Mutating an antibody Fv against a MerR family regulator

The site posed a problem of mixed chemistry: a largely helical surface where long, charged side chains lay beside nonpolar ones and a short loop. A binder had to cover the nonpolar groups without leaving buried charges unpaired. The target was a MerR family transcriptional regulator from the Terrabacteria group, possibly a single domain of it. All structures and outcomes were computed, and none was confirmed by experiment.

Target sequence: MGLFNKGEDVPRYVISVAARLVGTTPHKLRAYERAGLISPARTEGNIRLYSDRDIQRLRRINALTQRGVNLAGVKLILEMEEKRGGR

Starting Fv: VH: EVQLQQSGPELVKPGASVKVSCKASGYISDHAFIYWVKQNHGESLEWIAYIIVFNGQTFYNQKFQGKATVTLDKSSSTAFMHLNSLTSEDSAVYYCAREEGSEQFWGQGTLVTVSA VL: QAVVTQESALTTSPGETVTLTCRSSTGADITGYGPNWVQEKPDHLFSGLIGVTNSRAPGVPARFSGSLTGDKAVLTITGAQTEDEAIYFCALNYNIHLVFGGGTKLTVL

Modelled complex:
């Protein structure tokens, strides 16, 4: 919706491909979504499509969980990073 | 300005223990990680352990399992690292560091010398 | 665990652009694992420069920037200054394991 078509926001990857790109499982990607950490686009057939920006965010989420942070803690950290990063 | 103040240098004999303190100059945010790092021979850095402030959970480098114990006292904003059964190989400068997003604040270092 | 490698030493001159690299021996995509870049100045003075791959810490001069391509992270100093002479470490998180590179000694002449 912005003034530029940002290719990184274009929905591209079905969940199986996204999980492979992130280095995790589709089950974990669905869990992150249920926790409110990610909101991928949906087709009219209700198929999740992840953008390149979604992949970057998911890699950060996955890396934090691998460092032992539970999902509540991940949400807190991401919210802090978004405020300080000026995004 | 200094964000983390560590306790002073330690000169000890083999077999002794030391407890290094690391005091933050304010409260420690729940989204922080508190790290401990060993600097060997003034060059290489080795991660020892970290604490996830949010829930107090700790994680150790396997190399330091049983050697180091780390704790955080939120009420005093002070982290501690206890090193036991010291040998000459434990002589190093030890740092605490606080990670908050893109920011990292390091203590000034604590020299531990084991008289071997 | 993965080995993280950096150049041992680099020499540059004031005003020049210099790049420091940080590589993982695994060859895996390291996006999301860092890097964090830390500067060590004389008398063991450590300061965080870049976190979360490319985010400059507050107060860090704009001449410092971070980037990452696959298994290689890069710290770029655009227009190096004499006060930038220091040792630069990168660090990566492989799950719970924080792995430091060996550090790059940057000389500015």
């Amino acid at each position: 919706m912005g003034l530029f078509n940002k290719g990184e926001d274009v929905p591209r990857y079905v969940i199986s491909v996204a999980a492979r790109l992130v280095g995790t499982t589709p089950h974990k990607l669905r869990a992150y979504e249920r926790a409110g950490l990610i909101s991928p686009a949906r087709t009219e057939g209700n198929i999740r499509l992840y953008s390149d920006r979604d992949i970057q965010r998911l890699r950060r989420i996955n890396a934090l969980t691998q460092r032992g942070v539970n999902l509540a803690g991940v949400k807190l950290i991401l919210e802090m990073e978004e405020k300080r990063g000026g995004r | 300005e200094v964000q983390l103040q560590q306790s002073g240098p330690e000169l000890v004999k083999p077999g002794a223990s030391v407890k290094v303190s690391c005091k933050a100059s304010g409260y420690i945010s729940d989204h922080a990680f508190i790290y401990w790092v060993k600097q060997n021979h003034g060059e290489s850095l080795e991660w020892i352990a970290y604490i996830i402030v949010f829930n107090g959970q700790t994680f150790y480098n396997q190399k330091f399992q049983g050697k180091a114990t780390v704790t955080l006292d939120k009420s005093s904003s002070t982290a501690f690292m206890h090193l036991n059964s010291l040998t000459s190989e434990d002589s190093a400068v030890y740092y605490c560091a606080r990670e908050e997003g893109s920011e990292q604040f390091w203590g000034q270092g604590t020299l531990v010398t084991v008289s071997a | 665990q993965a080995v993280v490698t950096q150049e041992s030493a680099l020499t540059t001159s004031p005003g020049e652009t210099v790049t420091l690299t940080c590589r993982s021996s695994t060859g895996a995509d390291i996006t999301g694992y860092g890097p964090n870049w830390v500067q060590e100045k004389p008398d063991h003075l450590f300061s965080g420069l870049i976190g979360v791959t490319n985010s400059r810490a507050p107060g860090v001069p704009a001449r410092f920037s971070g980037s990452l391509t696959g298994d290689k992270a890069v710290l770029t100093i655009t227009g190096a200054q004499t006060e930038d002479e220091a040792i630069y470490f990168c660090a990566l998180n492989y799950n719970i394991h924080l792995v430091f590179g060996g550090g790059t000694k940057l000389t500015v002449l």

Numbering ran sequentially along each chain, without an antibody scheme. At the start, heavy-chain H31, F33, I52 and F54 covered a mostly nonpolar patch spanning target L64 to M80, while acidic binder residues paired with target R59, R67 and R84. Each trial mutated the best design so far, called the parent sequence.

Trial 1. Heavy-chain Y to F at position 35 and F to L at position 59 made the binder far inferior to the parent sequence in predicted binding. Y35 had hydrogen-bonded to target R67, and F59 had rested against target G68. The variant could not be placed reliably. Losing the tyrosine hydroxyl was a plausible cause, but the two mutations were not separated.

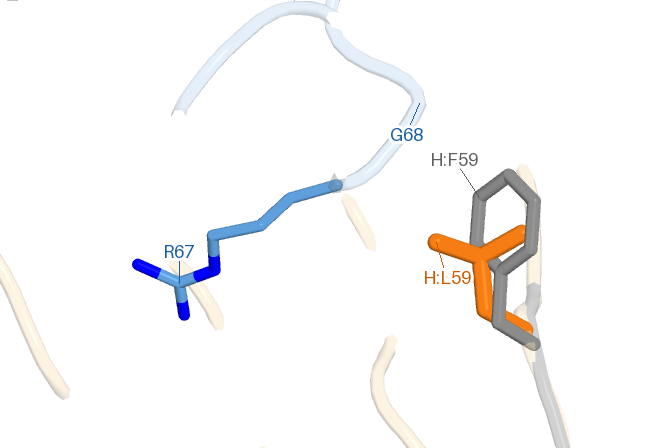
Heavy-chain F to L at position 59, overlaid on the parent pose, with the old side chain gray, the new one orange, and target R67 and G68 blue. In every panel, a dashed line is a polar contact in that particular model; only those that persist from model to model count as bonds in the text.

Trial 2. Light-chain N to W at position 93 was predicted to favor complex formation, and it was carried forward. This CDR-L3 residue lay against target R67 both before and after. The broad indole ring probably offered the arginine more surface than the small amide had, perhaps with a cation–π attraction.

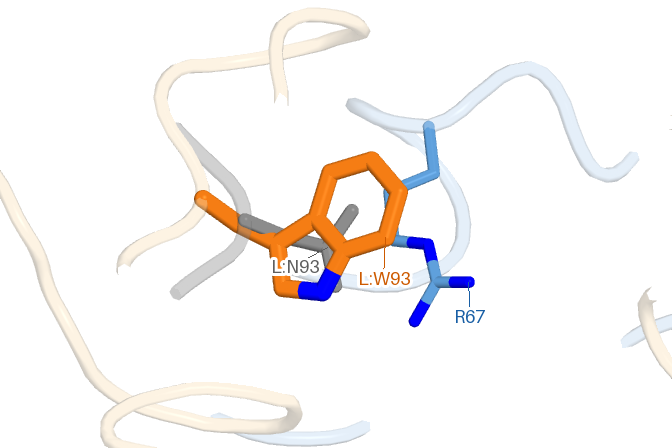
Light-chain N to W at position 93, with target R67.

Trial 3. The takeaway for heavy-chain Y to E at position 50 with light-chain G to N at position 32 was that predicted binding deteriorated sharply. Y50 had hydrogen-bonded to the backbone of target R67, and the G32 backbone to target R60. No dependable complex emerged. Glutamate may have lacked the reach and donor of tyrosine, or asparagine may have crowded the glycine site.

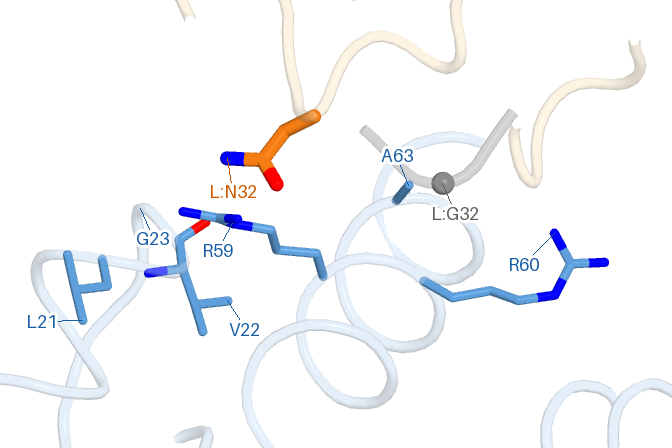
Light-chain G to N at position 32, overlaid on the parent pose near target R59, R60 and A63.

Trial 4. The variant with heavy-chain D to W at position 30 and light-chain W to E at position 93 was expected to bind far worse. D30 had only grazed target L76, whereas W93 had pressed against target R67. The new arrangement was uncertain. An opposite charge may have been a poor substitute for aromatic packing, though the added heavy-chain bulk could also have hurt.

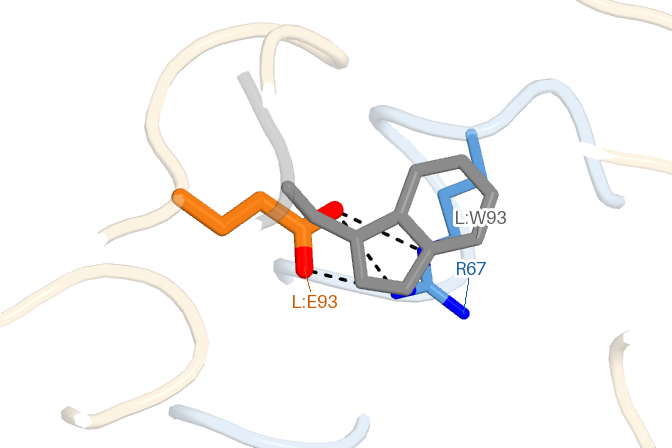
Light-chain W to E at position 93, with target R67.

Trial 5. Heavy-chain D to Y at position 30 and Y to R at position 35, with light-chain N to L at position 95, were computed to rank far below the parent sequence. D30 had brushed target L76, N95 had brushed target Q66 and R67, and Y35 had hydrogen-bonded to R67. No trustworthy placement remained, possibly because the new arginine repelled the target's.

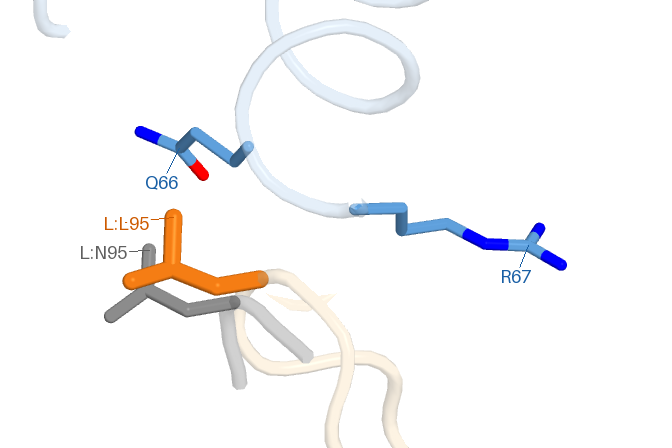
Light-chain N to L at position 95, overlaid on the parent pose near target Q66 and R67.

Trial 6. Heavy-chain F to L at position 59 and light-chain T to I at position 31 left modelled binding far inferior to that of the parent sequence. F59 had covered target G68 and T31 had met target R59, but the variant's contacts could not be assigned. This second setback with L59 suggested that a flat ring suited the exposed glycine, although neither trial isolated it.

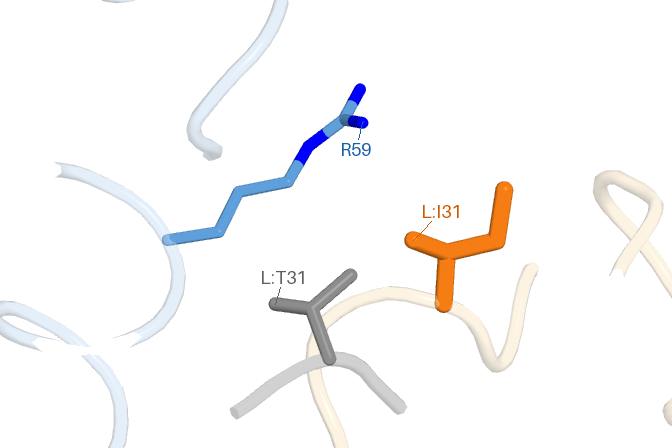
Light-chain T to I at position 31, overlaid on the parent pose near target R59.

Trial 7. Heavy-chain F to K at position 59, with light-chain Y to V at position 33 and N to Y at position 95, was predicted to disfavor complex formation strongly. The mutations removed the F59 ring from target G68 and the Y33 ring from target R60 and L64, while enlarging a residue that had made little contact. With no credible pose, lost aromatic packing remained only a possible explanation.

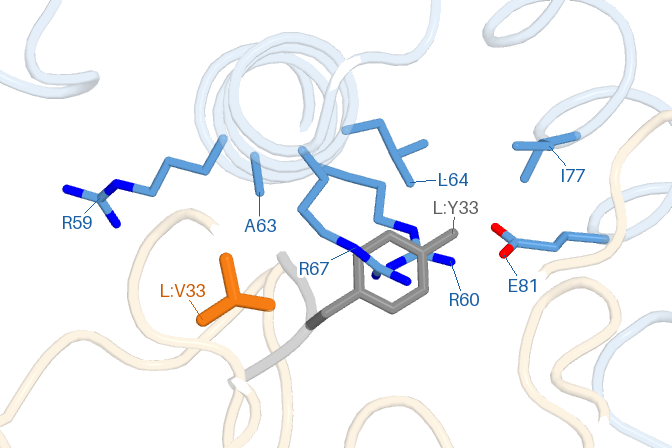
Light-chain Y to V at position 33, with target residues including R60, A63 and L64.

Trial 8. For heavy-chain F to Y at position 54, with light-chain Y to Q at position 33 and N to L at position 95, the takeaway was weaker predicted binding. Y54 kept target G73 and L76 but lost A72, and Q33 held no stable contact where tyrosine had met target R60 and L64. L95 settled against target Q66, while heavy-chain I52 lost target G68. The losses apparently outweighed the gain.

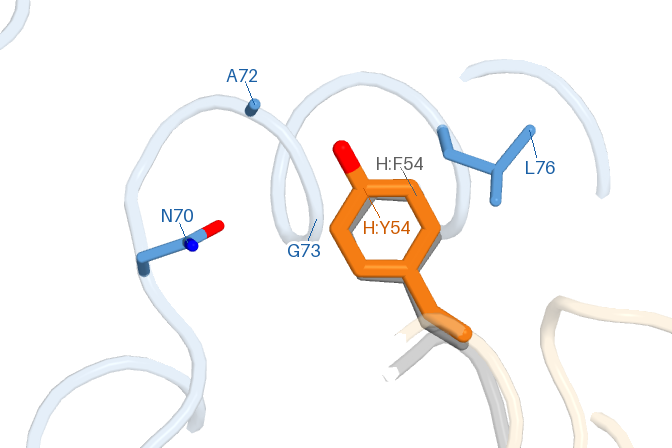
Heavy-chain F to Y at position 54, with target N70, A72, G73 and L76.

Trial 9. The variant with heavy-chain F to Y at position 33 was expected to bind far worse. In CDR-H1, F33 had nestled among target R67, V69 and I77, and an added hydroxyl was enough to leave the complex poorly defined. This largely nonpolar niche probably offered it neither room nor a hydrogen-bond partner.

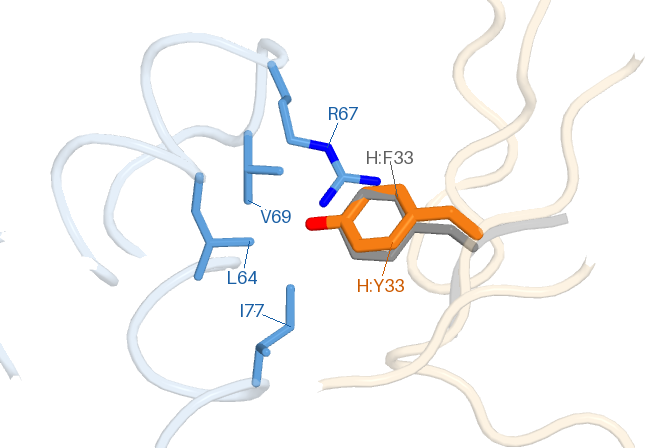
Heavy-chain F to Y at position 33, with target L64, R67, V69 and I77.

Trial 10. The prediction for heavy-chain S to G at position 102 with light-chain N to G at position 54 placed the pair above the parent sequence, and both were kept. Neither original residue had held a lasting contact, and afterwards only G102 grazed the target, at E81. Elsewhere, light-chain D29 regained its starting salt bridge to target R59. The glycines may have relaxed CDR-H3 and CDR-L2, but their own contacts did not explain the gain.

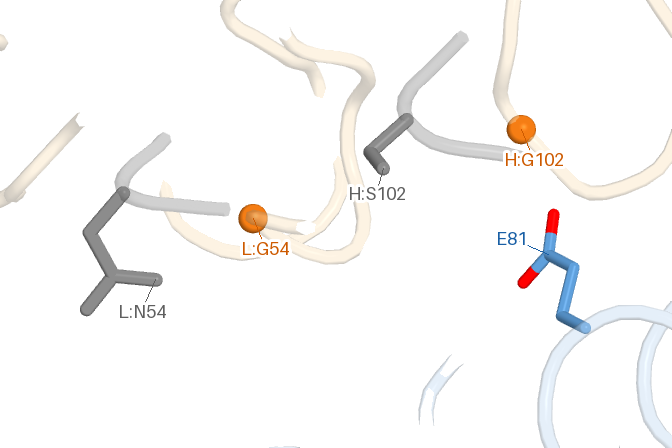
Heavy-chain S to G at position 102 and light-chain N to G at position 54, with target E81.

Trial 11. Light-chain L to M at position 98 left predicted binding roughly on par with the parent sequence, which was retained. Neither side chain at this CDR-L3 position engaged the target consistently, so exchanging similar nonpolar groups presumably changed little.

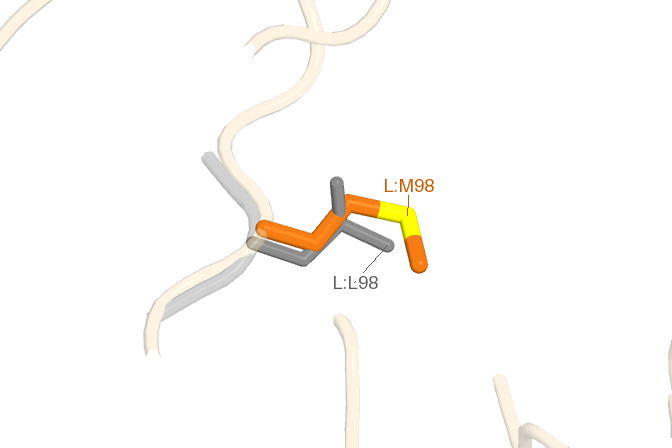
Light-chain L to M at position 98, with no target residue near enough to draw.

Trial 12. Heavy-chain N to L at position 55, with light-chain G to R at position 32 and N to T at position 95, strongly disfavored the modelled complex. N55 had skimmed target N70, N95 had skimmed target Q66 and R67, and the G32 backbone had bonded to target R60. The variant found no convincing orientation. As in trial 3, a side chain at position 32 may have been hard to accommodate, here with positive charge near target arginines.

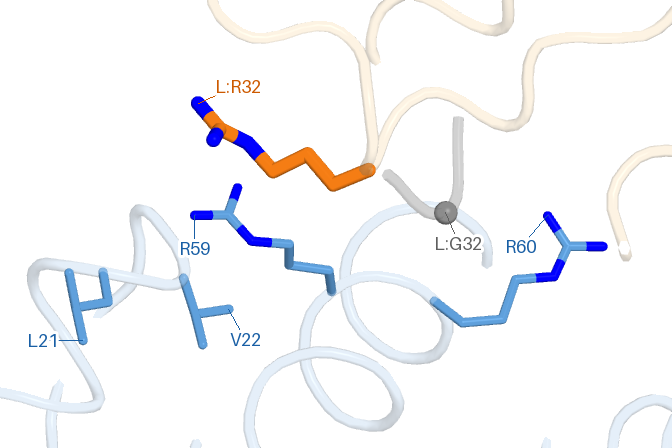
Light-chain G to R at position 32, overlaid on the parent pose near target L21, V22, R59 and R60.

Trial 13. The takeaway for heavy-chain F to L at position 105 with light-chain T to S at position 31 was that predicted binding held about steady. L105 gave up a faint contact with target R84, and S31 met target R59 as threonine had. The ring and the methyl group both seemed dispensable, but neither mutation was adopted.

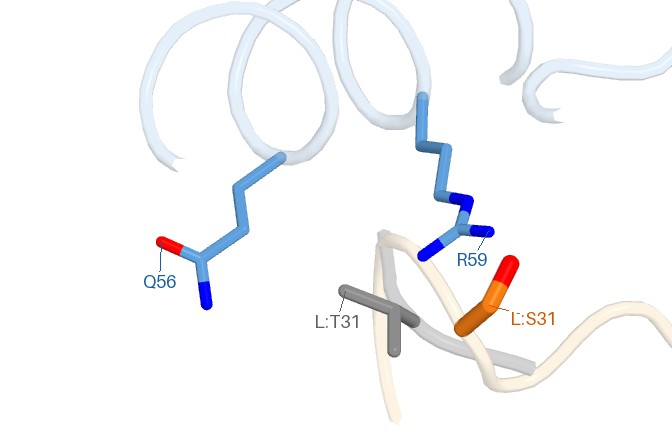
Light-chain T to S at position 31, with target Q56 and R59.

Trial 14. The variant with heavy-chain G to K at position 102 was expected to bind worse. A glancing contact with target E81 gave way to equally light ones with R84 and G86, and light-chain T53 lost its packing against E81. Lysine formed no salt bridge with that glutamate, and its bulk or its charge near R84 may have disturbed the fit.

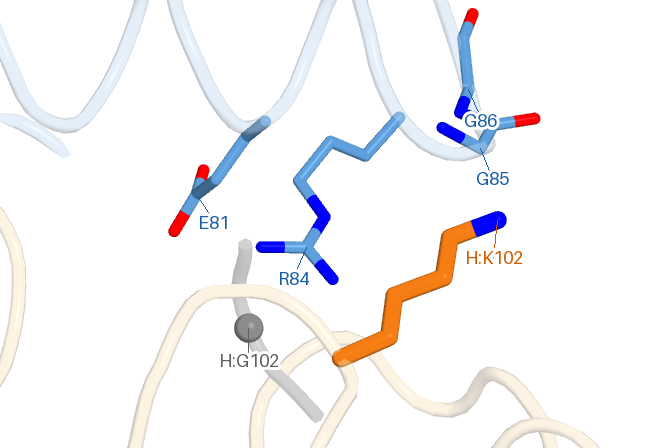
Heavy-chain G to K at position 102, with target E81, R84, G85 and G86.

Trial 15. Heavy-chain H to F at position 31 and E to Q at position 103, with light-chain T to N at position 53, were computed to rank far below the parent sequence. F31 kept target M80 but lost L76 and I77, neutral Q103 lost the salt bridge to target R84, and N53 no longer met target E81. The bridge from light-chain D29 to target R59 also disappeared. Any of these losses could have contributed.

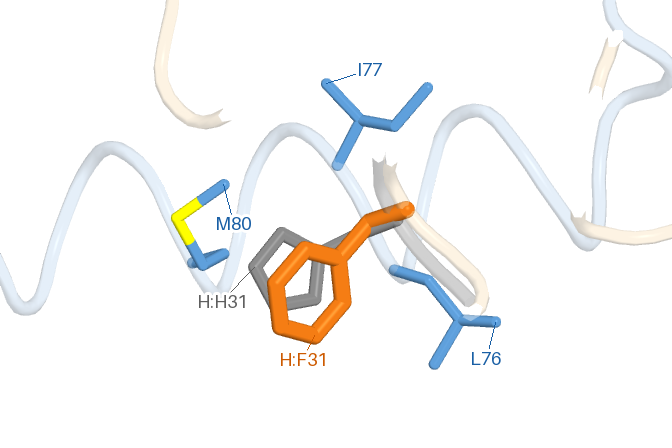
Heavy-chain H to F at position 31, with target L76, I77 and M80.

Trial 16. Heavy-chain Q to R at position 57, with light-chain Y to Q at position 33 and N to S at position 95, made the binder superior in predicted binding, and all three were carried forward. Marginal contacts became hydrogen bonds to the target backbone, from R57 to G68 and from S95 to Q66. Y33 had by then been bonding to target N62 and Q66 and lying against A63 and Q66, whereas Q33 merely brushed A63. The new backbone bonds may have more than compensated.

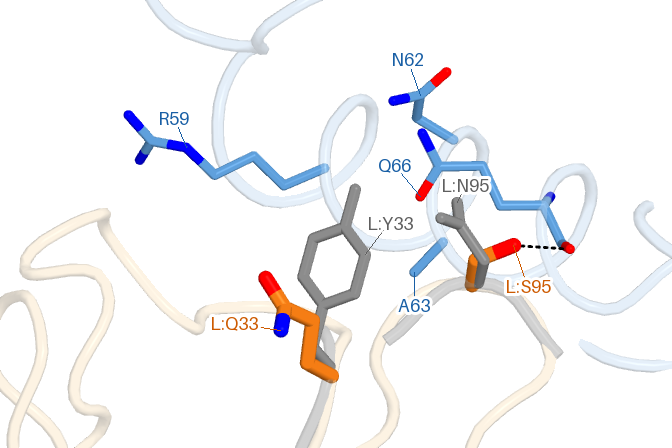
Light-chain Y to Q at position 33 and N to S at position 95, with target R59, N62, A63 and Q66.

Trial 17. Heavy-chain Y to G at position 50 was predicted to disfavor complex formation severely. It removed the CDR-H2 side chain that had hydrogen-bonded to the backbone of target R67, and no reliable pose resulted. This isolated the importance of Y50, left open in trial 3, although the hydroxyl and the supporting ring might both have mattered.

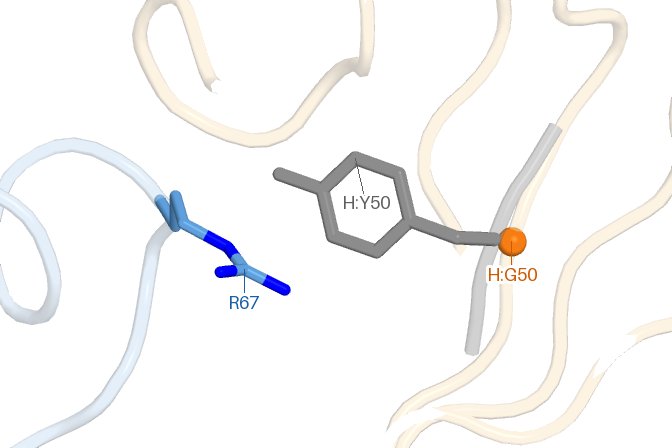
Heavy-chain Y to G at position 50, overlaid on the parent pose near target R67.

Trial 18. For heavy-chain F to Y at position 54, with light-chain Q to Y at position 33 and S to L at position 95, the takeaway was a steep fall in predicted binding. Y54 retained target N70 and G73 but lost A72 and L76, and the restored Y33 found no consistent partner. L95 touched target Q66 without serine's hydrogen bond, and heavy-chain E100 lost its backbone bond to target R84. Y54 and L95 had also appeared together in trial 8, so their effects could not be disentangled.

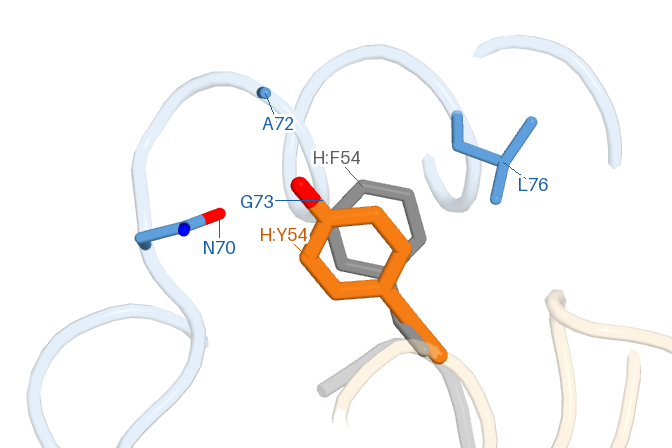
Heavy-chain F to Y at position 54, beside target N70, A72, G73 and L76.

The best design came from trial 16 and ranked far above the start, with a confidently predicted interface. It carried the new heavy-chain residues R57 and G102 and light-chain residues Q33, G54, W93 and S95.

Final Fv: VH: EVQLQQSGPELVKPGASVKVSCKASGYISDHAFIYWVKQNHGESLEWIAYIIVFNGRTFYNQKFQGKATVTLDKSSSTAFMHLNSLTSEDSAVYYCAREEGGEQFWGQGTLVTVSA VL: QAVVTQESALTTSPGETVTLTCRSSTGADITGQGPNWVQEKPDHLFSGLIGVTGSRAPGVPARFSGSLTGDKAVLTITGAQTEDEAIYFCALWYSIHLVFGGGTKLTVL

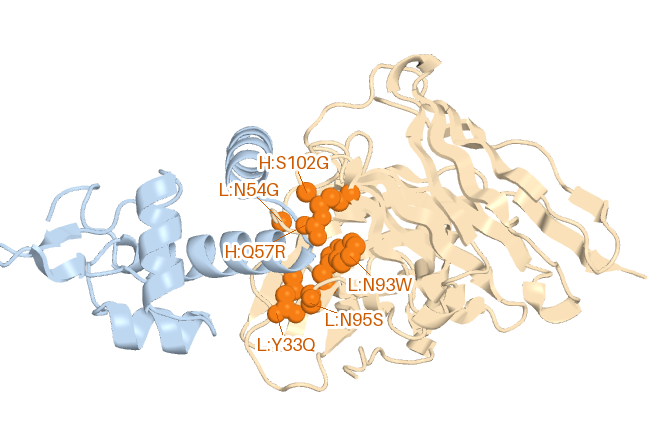
The whole final complex, with the target pale blue, the binder pale orange, and side chains that differ from the start as orange spheres.

The predictions favored a binder built around target R67, with heavy-chain F33 and light-chain W93 packed against it, heavy-chain Y50 bonded to its backbone, and heavy-chain E99 pairing with it and with target R60. Single mutations supported each of the three aromatic residues. Heavy-chain H31, I52, F54 and F59 covered the surface from target G68 to M80. Acidic residues met the outer arginines, light-chain D29 at target R59 and heavy-chain E100 and E103 at target R84. Grouped mutations gave less direct support to donors that reached the target backbone, heavy-chain R57 and light-chain S95, and to glycines at heavy-chain 102 and light-chain 32 and 54.

The predictions argued most clearly against adding a hydroxyl at heavy-chain 33, stripping the side chain from heavy-chain 50, or placing lysine at heavy-chain 102. More tentatively, they disfavored replacing heavy-chain Y35 or F59, or combining heavy-chain Y54 with light-chain L95. Overall, they favored snug aromatic packing at the center, hydrogen bonds to exposed target backbone, and acidic partners for the target's arginines.